# Shaping a minibinder against a thioesterase domain

The starting design is a 63-residue, three-helix minibinder that lies across the strands of its target, a thioesterase domain-containing protein from Burkholderiaceae. All structures and binding effects here are computed, not measured.

Target sequence: MKLNPFIDLLGARVEVWRDGYAEIVLPVTPSLQNSGGILHGGVTAALLDSVCGLAGLFNREAGKQRVGSTLSLTLSYLEKGVGTHIVGKGYVQREGRSVFFANGEAWTDSGVLIATAQGVFSHATFAA

Starting binder: NFWEFAAEVLKKMSKEQLERLVRRFERMLENISEYNADSEEDEDEFREDIRKFLSLAREALAQ

Predicted complex (target, then binder):
Amino acid sequence: MKLNPFIDLLGARVEVWRDGYAEIVLPVTPSLQNSGGILHGGVTAALLDSVCGLAGLFNREAGKQRVGSTLSLTLSYLEKGVGTHIVGKGYVQREGRSVFFANGEAWTDSGVLIATAQGVFSHATFAA
Amino acid sequence: NFWEFAAEVLKKMSKEQLERLVRRFERMLENISEYNADSEEDEDEFREDIRKFLSLAREALAQ
């Protein structure tokens, strides 16, 4: 399933995807940093949005895919994004039939938590 | 239960966030055909759930 071409453009890869949980790894390249060598906050936001949505979109039935949209995303930036890669971890907090709540964490390769997110997402059933 | 959880989350949102979310739910209902379901039953279920979310968001906004 093609979830987010923008995340693919950034060089990110999905490393884990299972029911209610996902991990996306994002290599940090100079183009993603500000002039001080710190990951742009917007990149961290895109990573967290994508991993939270992905966590709730795991297809459990053959031939069906969910396509979600972000209804609300609240981020808390905690530390500077410094490292060779960032790991986004997303996990569903509560899932309803049409809407789900998910939380996210962004971690550096050295184990520093740089941001958290809380999001509300819609499911969509879609035409095959 | 999920709806009690949803109501509690909505109550913690700011008035501005709630107003934006209400408008988002309203637009989703107006454009329900964009969320093409596998069946009319799936579309009806989606509409029902969004209407309930909208109701809860409006209740939270009215506080």
């Amino acid at each position: 399933m093609k979830l987010n071409p923008f995340i693919d453009l950034l060089g990110a890869r999905v490393e884990v995807w299972r029911d209610g949980y996902a991990e996306i790894v994002l290599p940090v390249t100079p183009s993603l940093q500000n002039s001080g060598g710190i990951l742009h906050g917007g990149v961290t936001a895109a990573l967290l949005d994508s991993v939270c949505g992905l966590a709730g979109l795991f297809n459990r039935e053959a031939g069906k895919q969910r396509v979600g949209s972000t209804l609300s995303l609240t981020l808390s930036y905690l530390e500077k994004g410094v490292g060779t890669h960032i790991v986004g971890k997303g996990y569903v907090q509560r899932e309803g039939r049409s809407v789900f709540f998910a939380n996210g964490e962004a971690w550096t390769d050295s184990g520093v938590l740089i941001a958290t997110a809380q999001g509300v997402f819609s499911h969509a059933t879609f035409a095959a | 239960n999920f709806w009690e959880f949803a109501a509690e989350v909505l109550k913690k949102m700011s008035k501005e966030q709630l107003e934006r979310l209400v408008r988002r739910f309203e637009r989703m209902l107006e454009n329900i055909s964009e969320y093409n379901a596998d069946s009319e039953e799936d579309e009806d279920e989606f509409r029902e759930d969004i209407r309930k979310f909208l109701s809860l968001a409006r209740e939270a906004l009215a506080q």

Helix 1 covers target Phe101, helix 2 rests on target Leu71, and helix 3 offers acidic side chains to target Arg97. Residues belong to the binder unless marked as the target's. Each step modifies the current lead, the best design so far, and is judged against it.

## The three helices and the target's sheet

Problem: Step 1 changes Phe5 to Tyr and Arg24 to Phe. Phe5, in helix 1, lies against target Gln93, Arg94 and Phe101; Arg24, in helix 2, touches target Leu71 and hydrogen-bonds to the backbone of target Thr70. Should this variant bind worse?

Solution: Yes, it is predicted to bind worse. No reliable pose emerges, so neither substitution can be singled out.

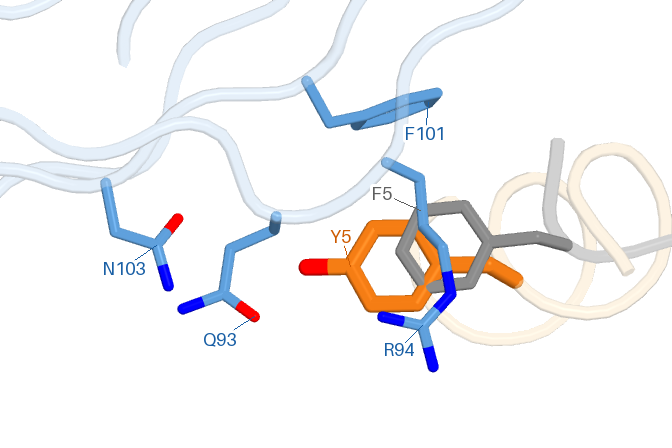
Phe5 to Tyr, with the old side chain gray, the new one orange, and target Gln93, Arg94 and Phe101 blue. Throughout, dashed lines are the polar contacts of just the one model drawn; only those that persist from model to model count as bonds in the text.

Problem: Step 2 changes Phe5 to Gln, Leu21 to Phe, Arg24 to Lys and Ala37 to Leu. Leu21 meets target Leu71, and loop residue Ala37 grazes target Thr125. Does this weaken or strengthen the association?

Solution: It weakens it greatly in the prediction, leaving the pose uncertain. Polar glutamine may be a poor replacement for a ring against target Phe101.

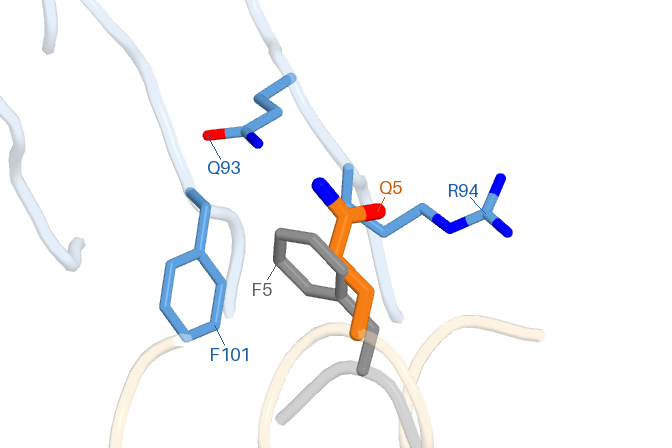
Phe5 to Gln beside target Gln93, Arg94 and Phe101.

Problem: Step 3 changes Met28 to Glu, Glu45 to Arg, Phe46 to Asp and Glu48 to Ile. Met28 touches target Leu71; in helix 3, Phe46 touches target Ser98 and both glutamates pair with target Arg97. Is binding compromised?

Solution: Yes, predicted binding is badly compromised, with no dependable pose. Charging two hydrophobic positions while removing two salt bridges is the likely cost.

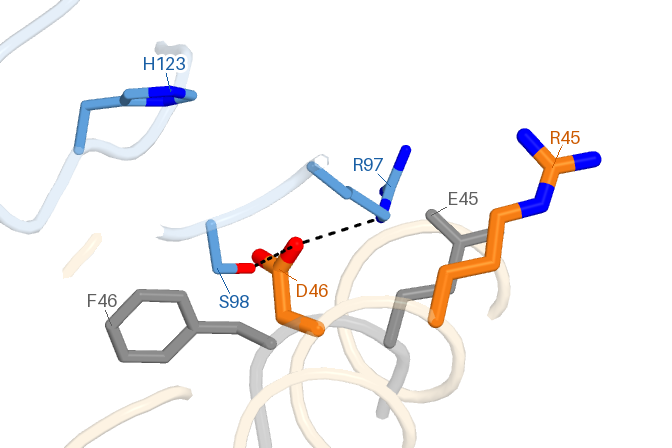
Glu45 to Arg and Phe46 to Asp near target Arg97 and Ser98.

Problem: Step 4 changes Phe5 to Tyr, Asn36 to Lys and Phe46 to Tyr. Loop residue Asn36 brushes target Thr125, Phe126 and Ala127. Is the variant expected to keep, gain or lose binding?

Solution: It is expected to keep it, and the current lead stays. Both tyrosines preserve the old contacts, Tyr46 adds target Ala124, and Lys36 bonds backbone to backbone with target Thr125. Both ring sites seem to tolerate a hydroxyl, casting suspicion on Phe24 in step 1.

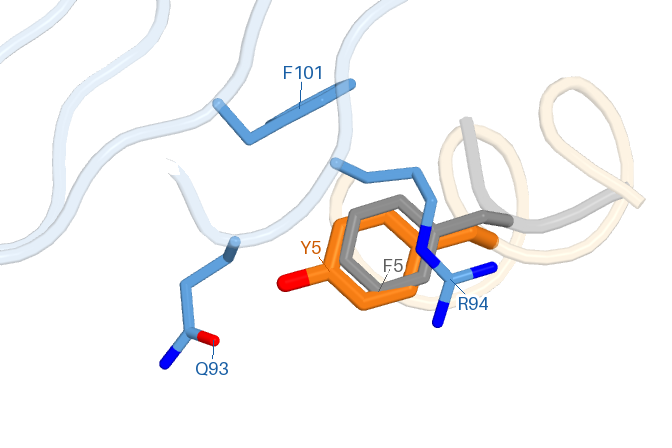
Phe5 to Tyr beside target Gln93, Arg94 and Phe101.

Problem: Step 5 changes Ala6 to Ile, Glu48 to Gln and Asp49 to Ser. Ala6 sits on target Phe101, both acids pair with target Arg97, and Asp49 hydrogen-bonds to target Ser98. Should we expect worse binding?

Solution: Yes, far worse by prediction, and the binder cannot be placed reliably. Lost charge pairing or crowding by isoleucine could be responsible.

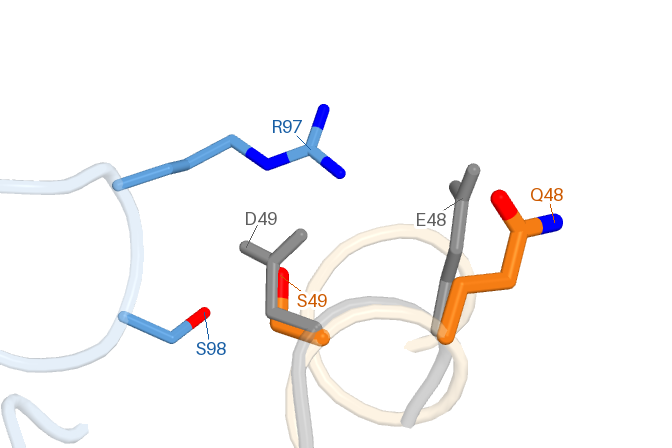
Asp49 to Ser and Glu48 to Gln, overlaid on the earlier pose near target Arg97 and Ser98.

## The loop and its neighbouring helices

Problem: Step 6 changes Phe5 to Trp, Asp38 to Glu, Phe46 to Tyr and Phe53 to Leu. Loop residue Asp38 just reaches target Lys64; Phe53, in helix 3, covers target Val99 and Phe101. Is the association weakened or strengthened?

Solution: The modelled association weakens, and no clear pose results. Resizing three aromatic residues together may disturb their fit.

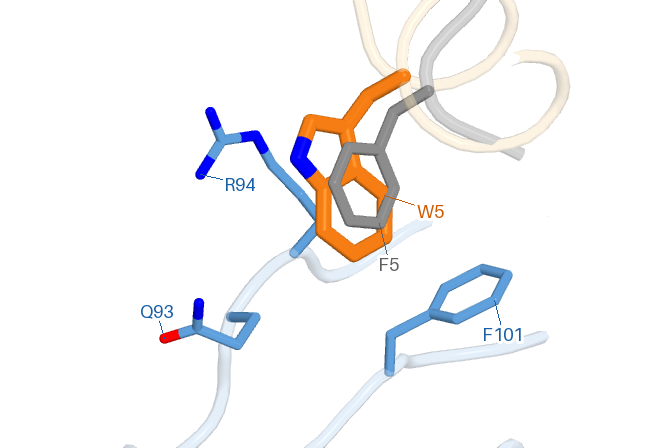
Phe5 to Trp beside target Gln93, Arg94 and Phe101.

Problem: Step 7 changes Val22 to Ile and Asn36 to Pro. Val22, in helix 2, has no lasting target contact, while Asn36 skims target residues 125 to 127. Does this compromise binding?

Solution: It doesn't; predicted binding strengthens, and both substitutions enter the current lead. Pro36 nestles against target Val67 and Phe126, while Asp38 gains packing on target Phe126 and a hydrogen bond to the backbone of target Ala127. Proline probably stiffens the loop and supplies nonpolar surface, though Ile22 could help indirectly.

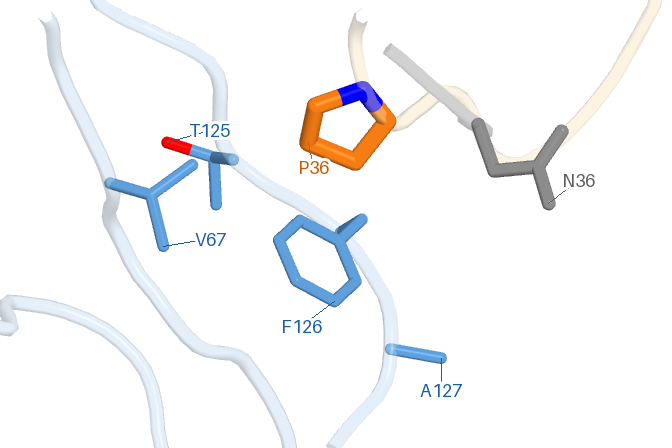
Asn36 to Pro among target Val67, Thr125, Phe126 and Ala127.

Problem: Step 8 changes Met13 to Val, Leu21 to Gly and Tyr35 to Glu. Leu21 rests on target Leu71; in the loops, Met13 grazes target Val120 and Tyr35 has no consistent partner. Is binding kept, gained or lost?

Solution: A large loss is predicted, without a trustworthy pose. Glycine may destabilize helix 2 as well as removing its leucine contact.

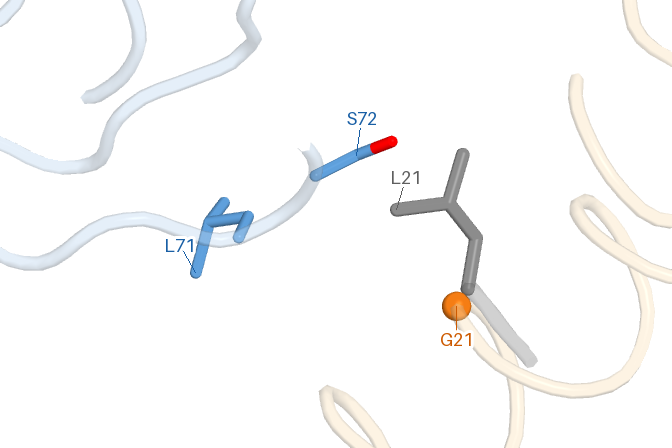
Leu21 to Gly, overlaid on the earlier pose near target Leu71 and Ser72.

Problem: Step 9 changes Phe2 to Lys, Arg24 to Ser, Pro36 to Leu and Asp38 to Tyr. Phe2, in helix 1, spans target Arg94, Glu95, Gly96, Val99 and Phe101; Pro36 and Asp38 share target Phe126. Should this bind worse than the current lead?

Solution: Yes, it is computed to bind far worse, and its placement is unresolved. Lysine probably cannot reproduce the ring's broad packing, and the loop may suffer too.

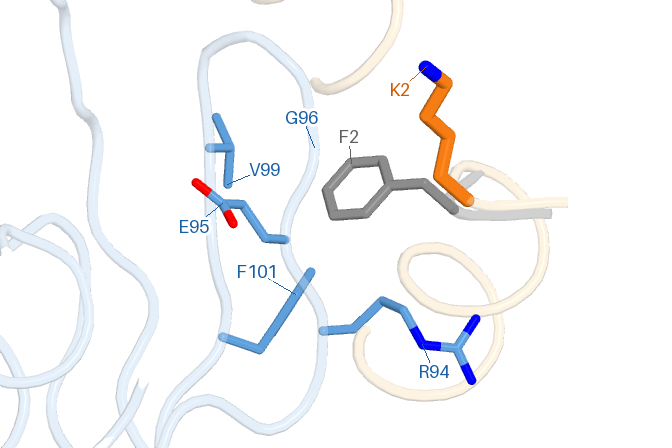
Phe2 to Lys, overlaid on the earlier pose near target Arg94, Val99 and Phe101.

Problem: Step 10 changes Leu21 to Asn, Arg24 to Gln, Asp38 to Arg and Glu45 to Trp. The first two touch target Leu71; the acids pair with target Lys64 and Arg97, respectively. Does the association weaken or strengthen?

Solution: It weakens sharply in the model. Asn21 hydrogen-bonds to target Ser72, Gln24 scarcely reaches target Leu71, Arg38 loses steady contact, and Trp45 meets target Arg97 without a salt bridge. Gln17 also loses its bond to target Thr74. These losses plausibly add up.

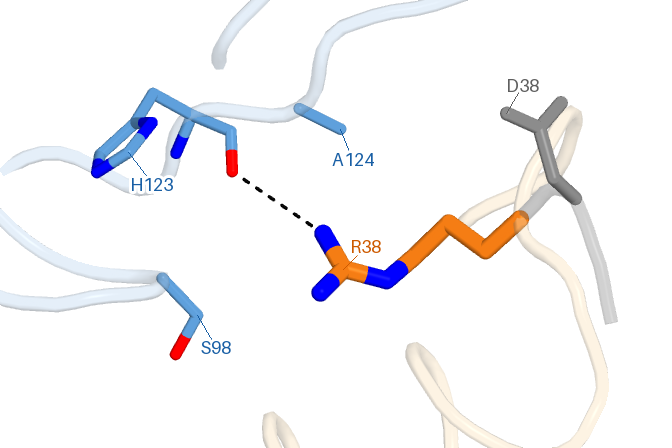
Asp38 to Arg, with the old binder overlaid on the new pose, near target Ser98, His123 and Ala124.

## Around target Phe101 and Phe126

Problem: Step 11 changes Phe5 to Val, Tyr35 to Phe and Ile50 to Met. Phe5 leans on target Gln93, Arg94 and Phe101, Tyr35 lacks steady contact, and Ile50 brushes target Val99. Is binding compromised?

Solution: Yes, severely, according to the prediction, and no convincing pose appears. Valine is short and suits helices poorly, which may contribute.

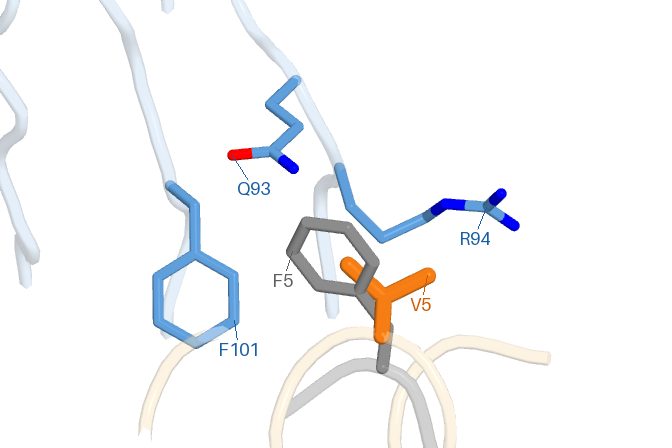
Phe5 to Val beside target Gln93, Arg94 and Phe101.

Problem: Step 12 changes Phe5 to Trp, Val9 to Glu, Met28 to Ile and Asp38 to Ala. The first two touch target Phe101, Met28 meets target Leu71, and Asp38 engages target Lys64, Phe126 and Ala127. Should the variant keep, gain or lose binding?

Solution: It is predicted to gain binding and becomes the current lead. Trp5 and Ile28 retain their partners, Ala38 keeps target Phe126, and Glu9 disengages. Tyr35 now lies on target Ser69 and Leu71, and Arg24 bonds to the latter's backbone, though Gln17, Leu21 and Glu45 each lose an interaction. The larger ring and newly engaged tyrosine may outweigh those losses.

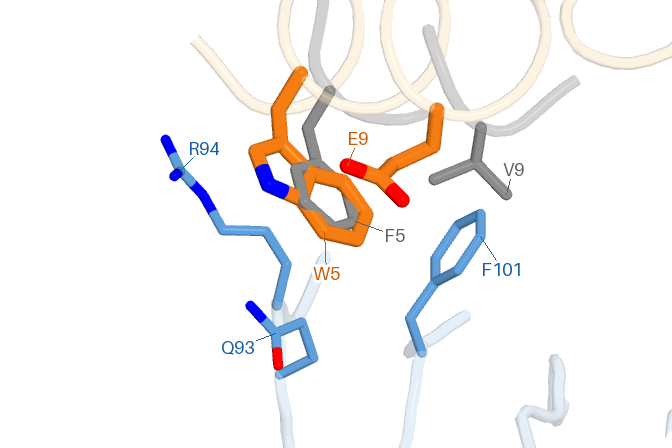
Phe5 to Trp and Val9 to Glu beside target Gln93, Arg94 and Phe101.

Problem: Step 13 changes Phe2 to Leu, Ala38 to Arg and Asp49 to Gln. Their partners include target Phe101, Phe126 and Arg97, respectively. Should binding be worse?

Solution: Yes, predicted binding is far worse, with no settled pose. Losing the Phe2 ring or the Asp49 charge could explain it, echoing steps 9 and 5.

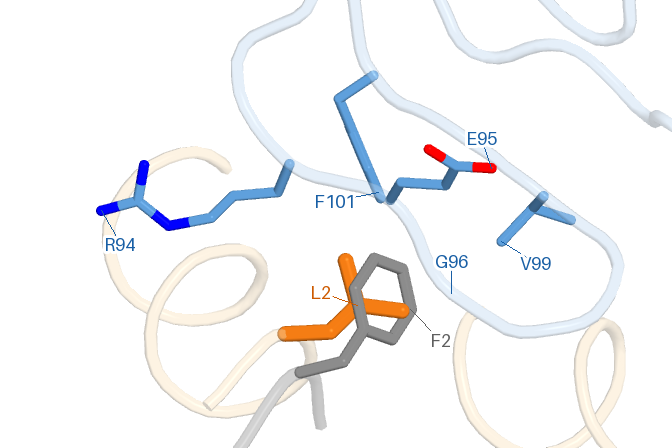
Phe2 to Leu near target Arg94, Val99 and Phe101.

Problem: Step 14 changes Trp5 to Phe, Phe46 to Tyr and Phe53 to Leu. Phe46 now contacts target Leu71, Ser98, Val99 and Ser122; Phe53 contacts target Val99, Phe101 and Val120. Does this weaken or strengthen the association?

Solution: It weakens the computed association. Phe5 keeps the tryptophan's partners, but Tyr46 retains only target Ser122 and Leu53 only target Val99, while Ile28 leaves target Leu71. Thinner packing across the sheet is a likely cause.

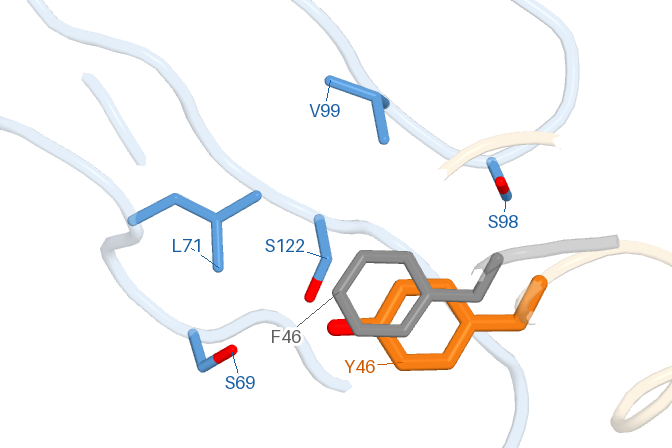
Phe46 to Tyr among target Leu71, Ser98, Val99 and Ser122.

Problem: Step 15 changes Asn1 to Ser and Pro36 to Lys. Asn1 grazes target Arg94, and Pro36 sits against target Val67 and Phe126. Does binding suffer?

Solution: Yes, modelled binding suffers greatly. Ser1 has no steady contact, Lys36 only skims target residues 125 to 127, Tyr35 shifts to target Phe126, and Ala38 loses it. Proline appears to organize this loop; when lysine is tolerated in step 4, there is no proline to lose.

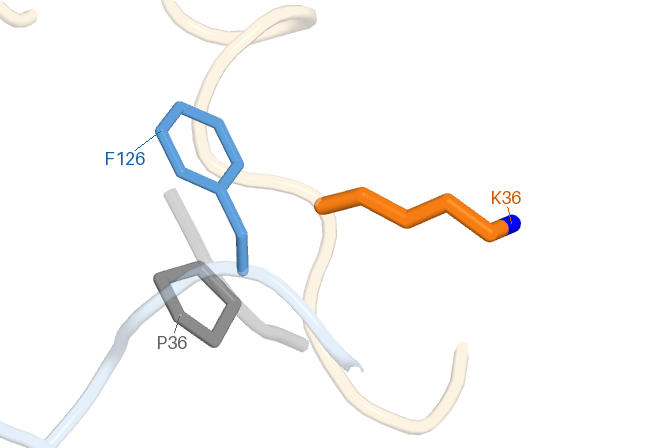
Pro36 to Lys near target Phe126, with the old binder overlaid on the new pose.

## Helices 2 and 3 and the loop between them

Problem: Step 16 changes Arg24 to Thr, Arg27 to Gly and Phe53 to Leu. Arg24 bonds to the backbone of target Thr70 and Leu71, nearby Arg27 has no steady contact, and Phe53 covers target Val99, Phe101 and Val120. Is binding kept, gained or lost?

Solution: A large gain is predicted, and all three join the current lead. Thr24 only brushes target Leu71, Gly27 stays unengaged, Leu53 holds target Val99 and Phe101, and Ala6 leaves the latter. The contacts do not explain this gain.

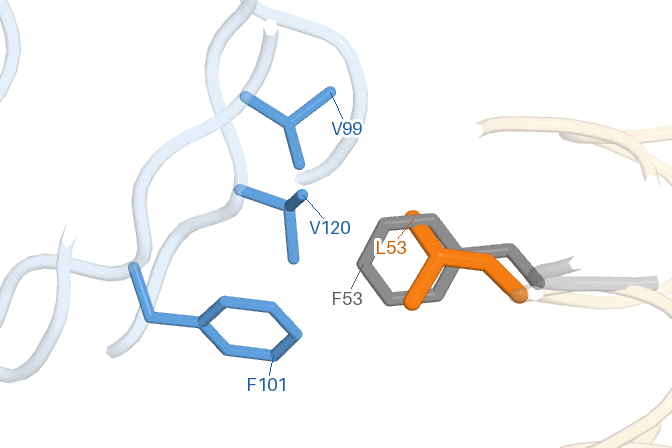
Phe53 to Leu beside target Val99, Phe101 and Val120.

Problem: Step 17 changes Leu21 to Met, Pro36 to Ile and Glu45 to Ala. Leu21 now grazes target Ser72, Pro36 meets target Val67 and Phe126, and Glu45 lies against target Arg97. Should this variant bind worse?

Solution: Yes, it is expected to bind far worse. Met21 settles on target Ser72 and Ala45 keeps target Arg97, but Ile36 trades the proline's partners for target Ala124. A displaced loop may be responsible.

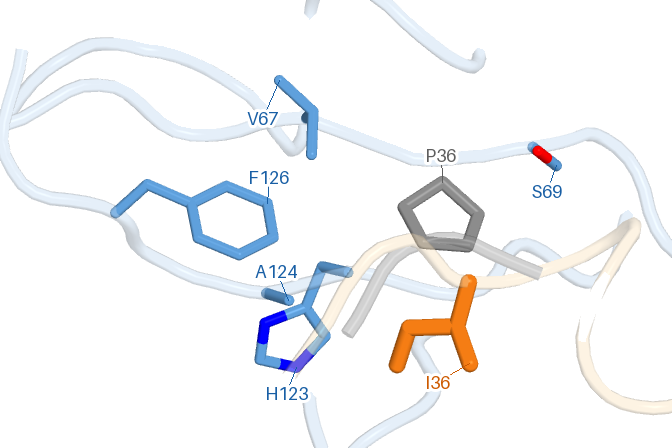
Pro36 to Ile near target Val67, Ala124 and Phe126.

Problem: Step 18 changes Pro36 to Ile and Glu45 to Asp, starting from those same contacts. Does the association weaken or strengthen?

Solution: It is predicted to weaken. Ile36 keeps target Val67 and Phe126, and Asp45 adds a salt bridge to target Arg97. However, Tyr35 loses packing on target Ser69 and Asp49 on target Arg97, suggesting that proline's shape matters beyond its own contacts.

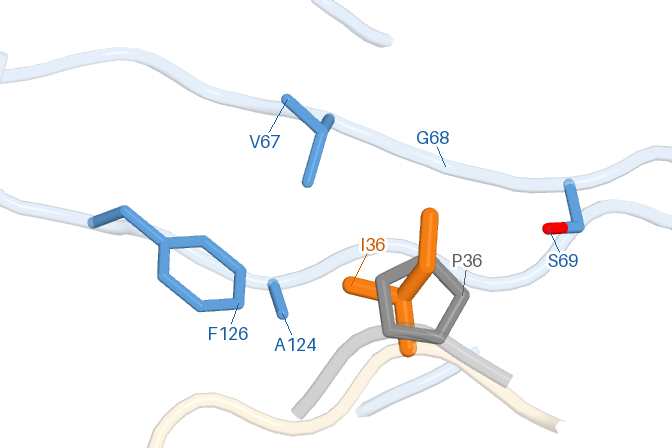
Pro36 to Ile near target Val67, Ser69 and Phe126.

## The whole interface

The best design comes from step 16 and is predicted to bind far better than the start, in a confidently modelled pose. It carries Trp5, Glu9, Ile22, Thr24, Gly27, Ile28, Pro36, Ala38 and Leu53.

Final binder: NFWEWAAEELKKMSKEQLERLIRTFEGILENISEYPAASEEDEDEFREDIRKLLSLAREALAQ

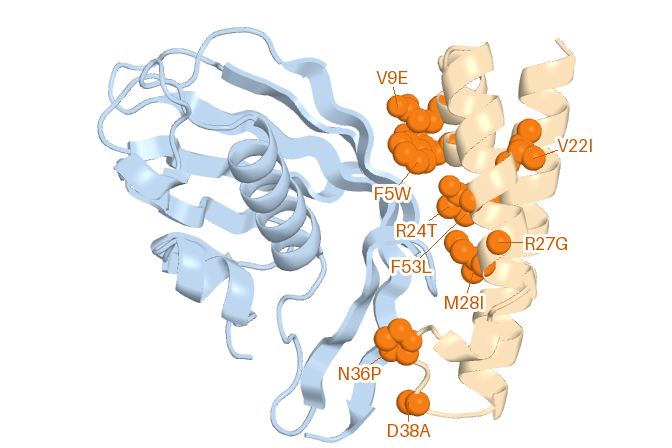
The final complex, with the target pale blue, the binder pale orange and the substituted side chains as orange spheres.

The predictions favor broad hydrophobic coverage of the sheet: aromatic Phe2 and Trp5 around target Arg94 and Phe101; Ile28, Tyr35 and Phe46 around target Leu71; and Leu53 on target Val99 and Phe101. They also favor rigid Pro36 and small Ala38 against target Phe126, and acidic Asp49 facing target Arg97 and Ser98.

They disfavor variants that remove the rings at positions 2, 5 or 46, replace Pro36, neutralize Asp49, or put arginine or tyrosine at 38. Because every step combines substitutions, these preferences are inferences, and context matters: Trp5 and Leu53 each appear in both predicted gains and predicted losses.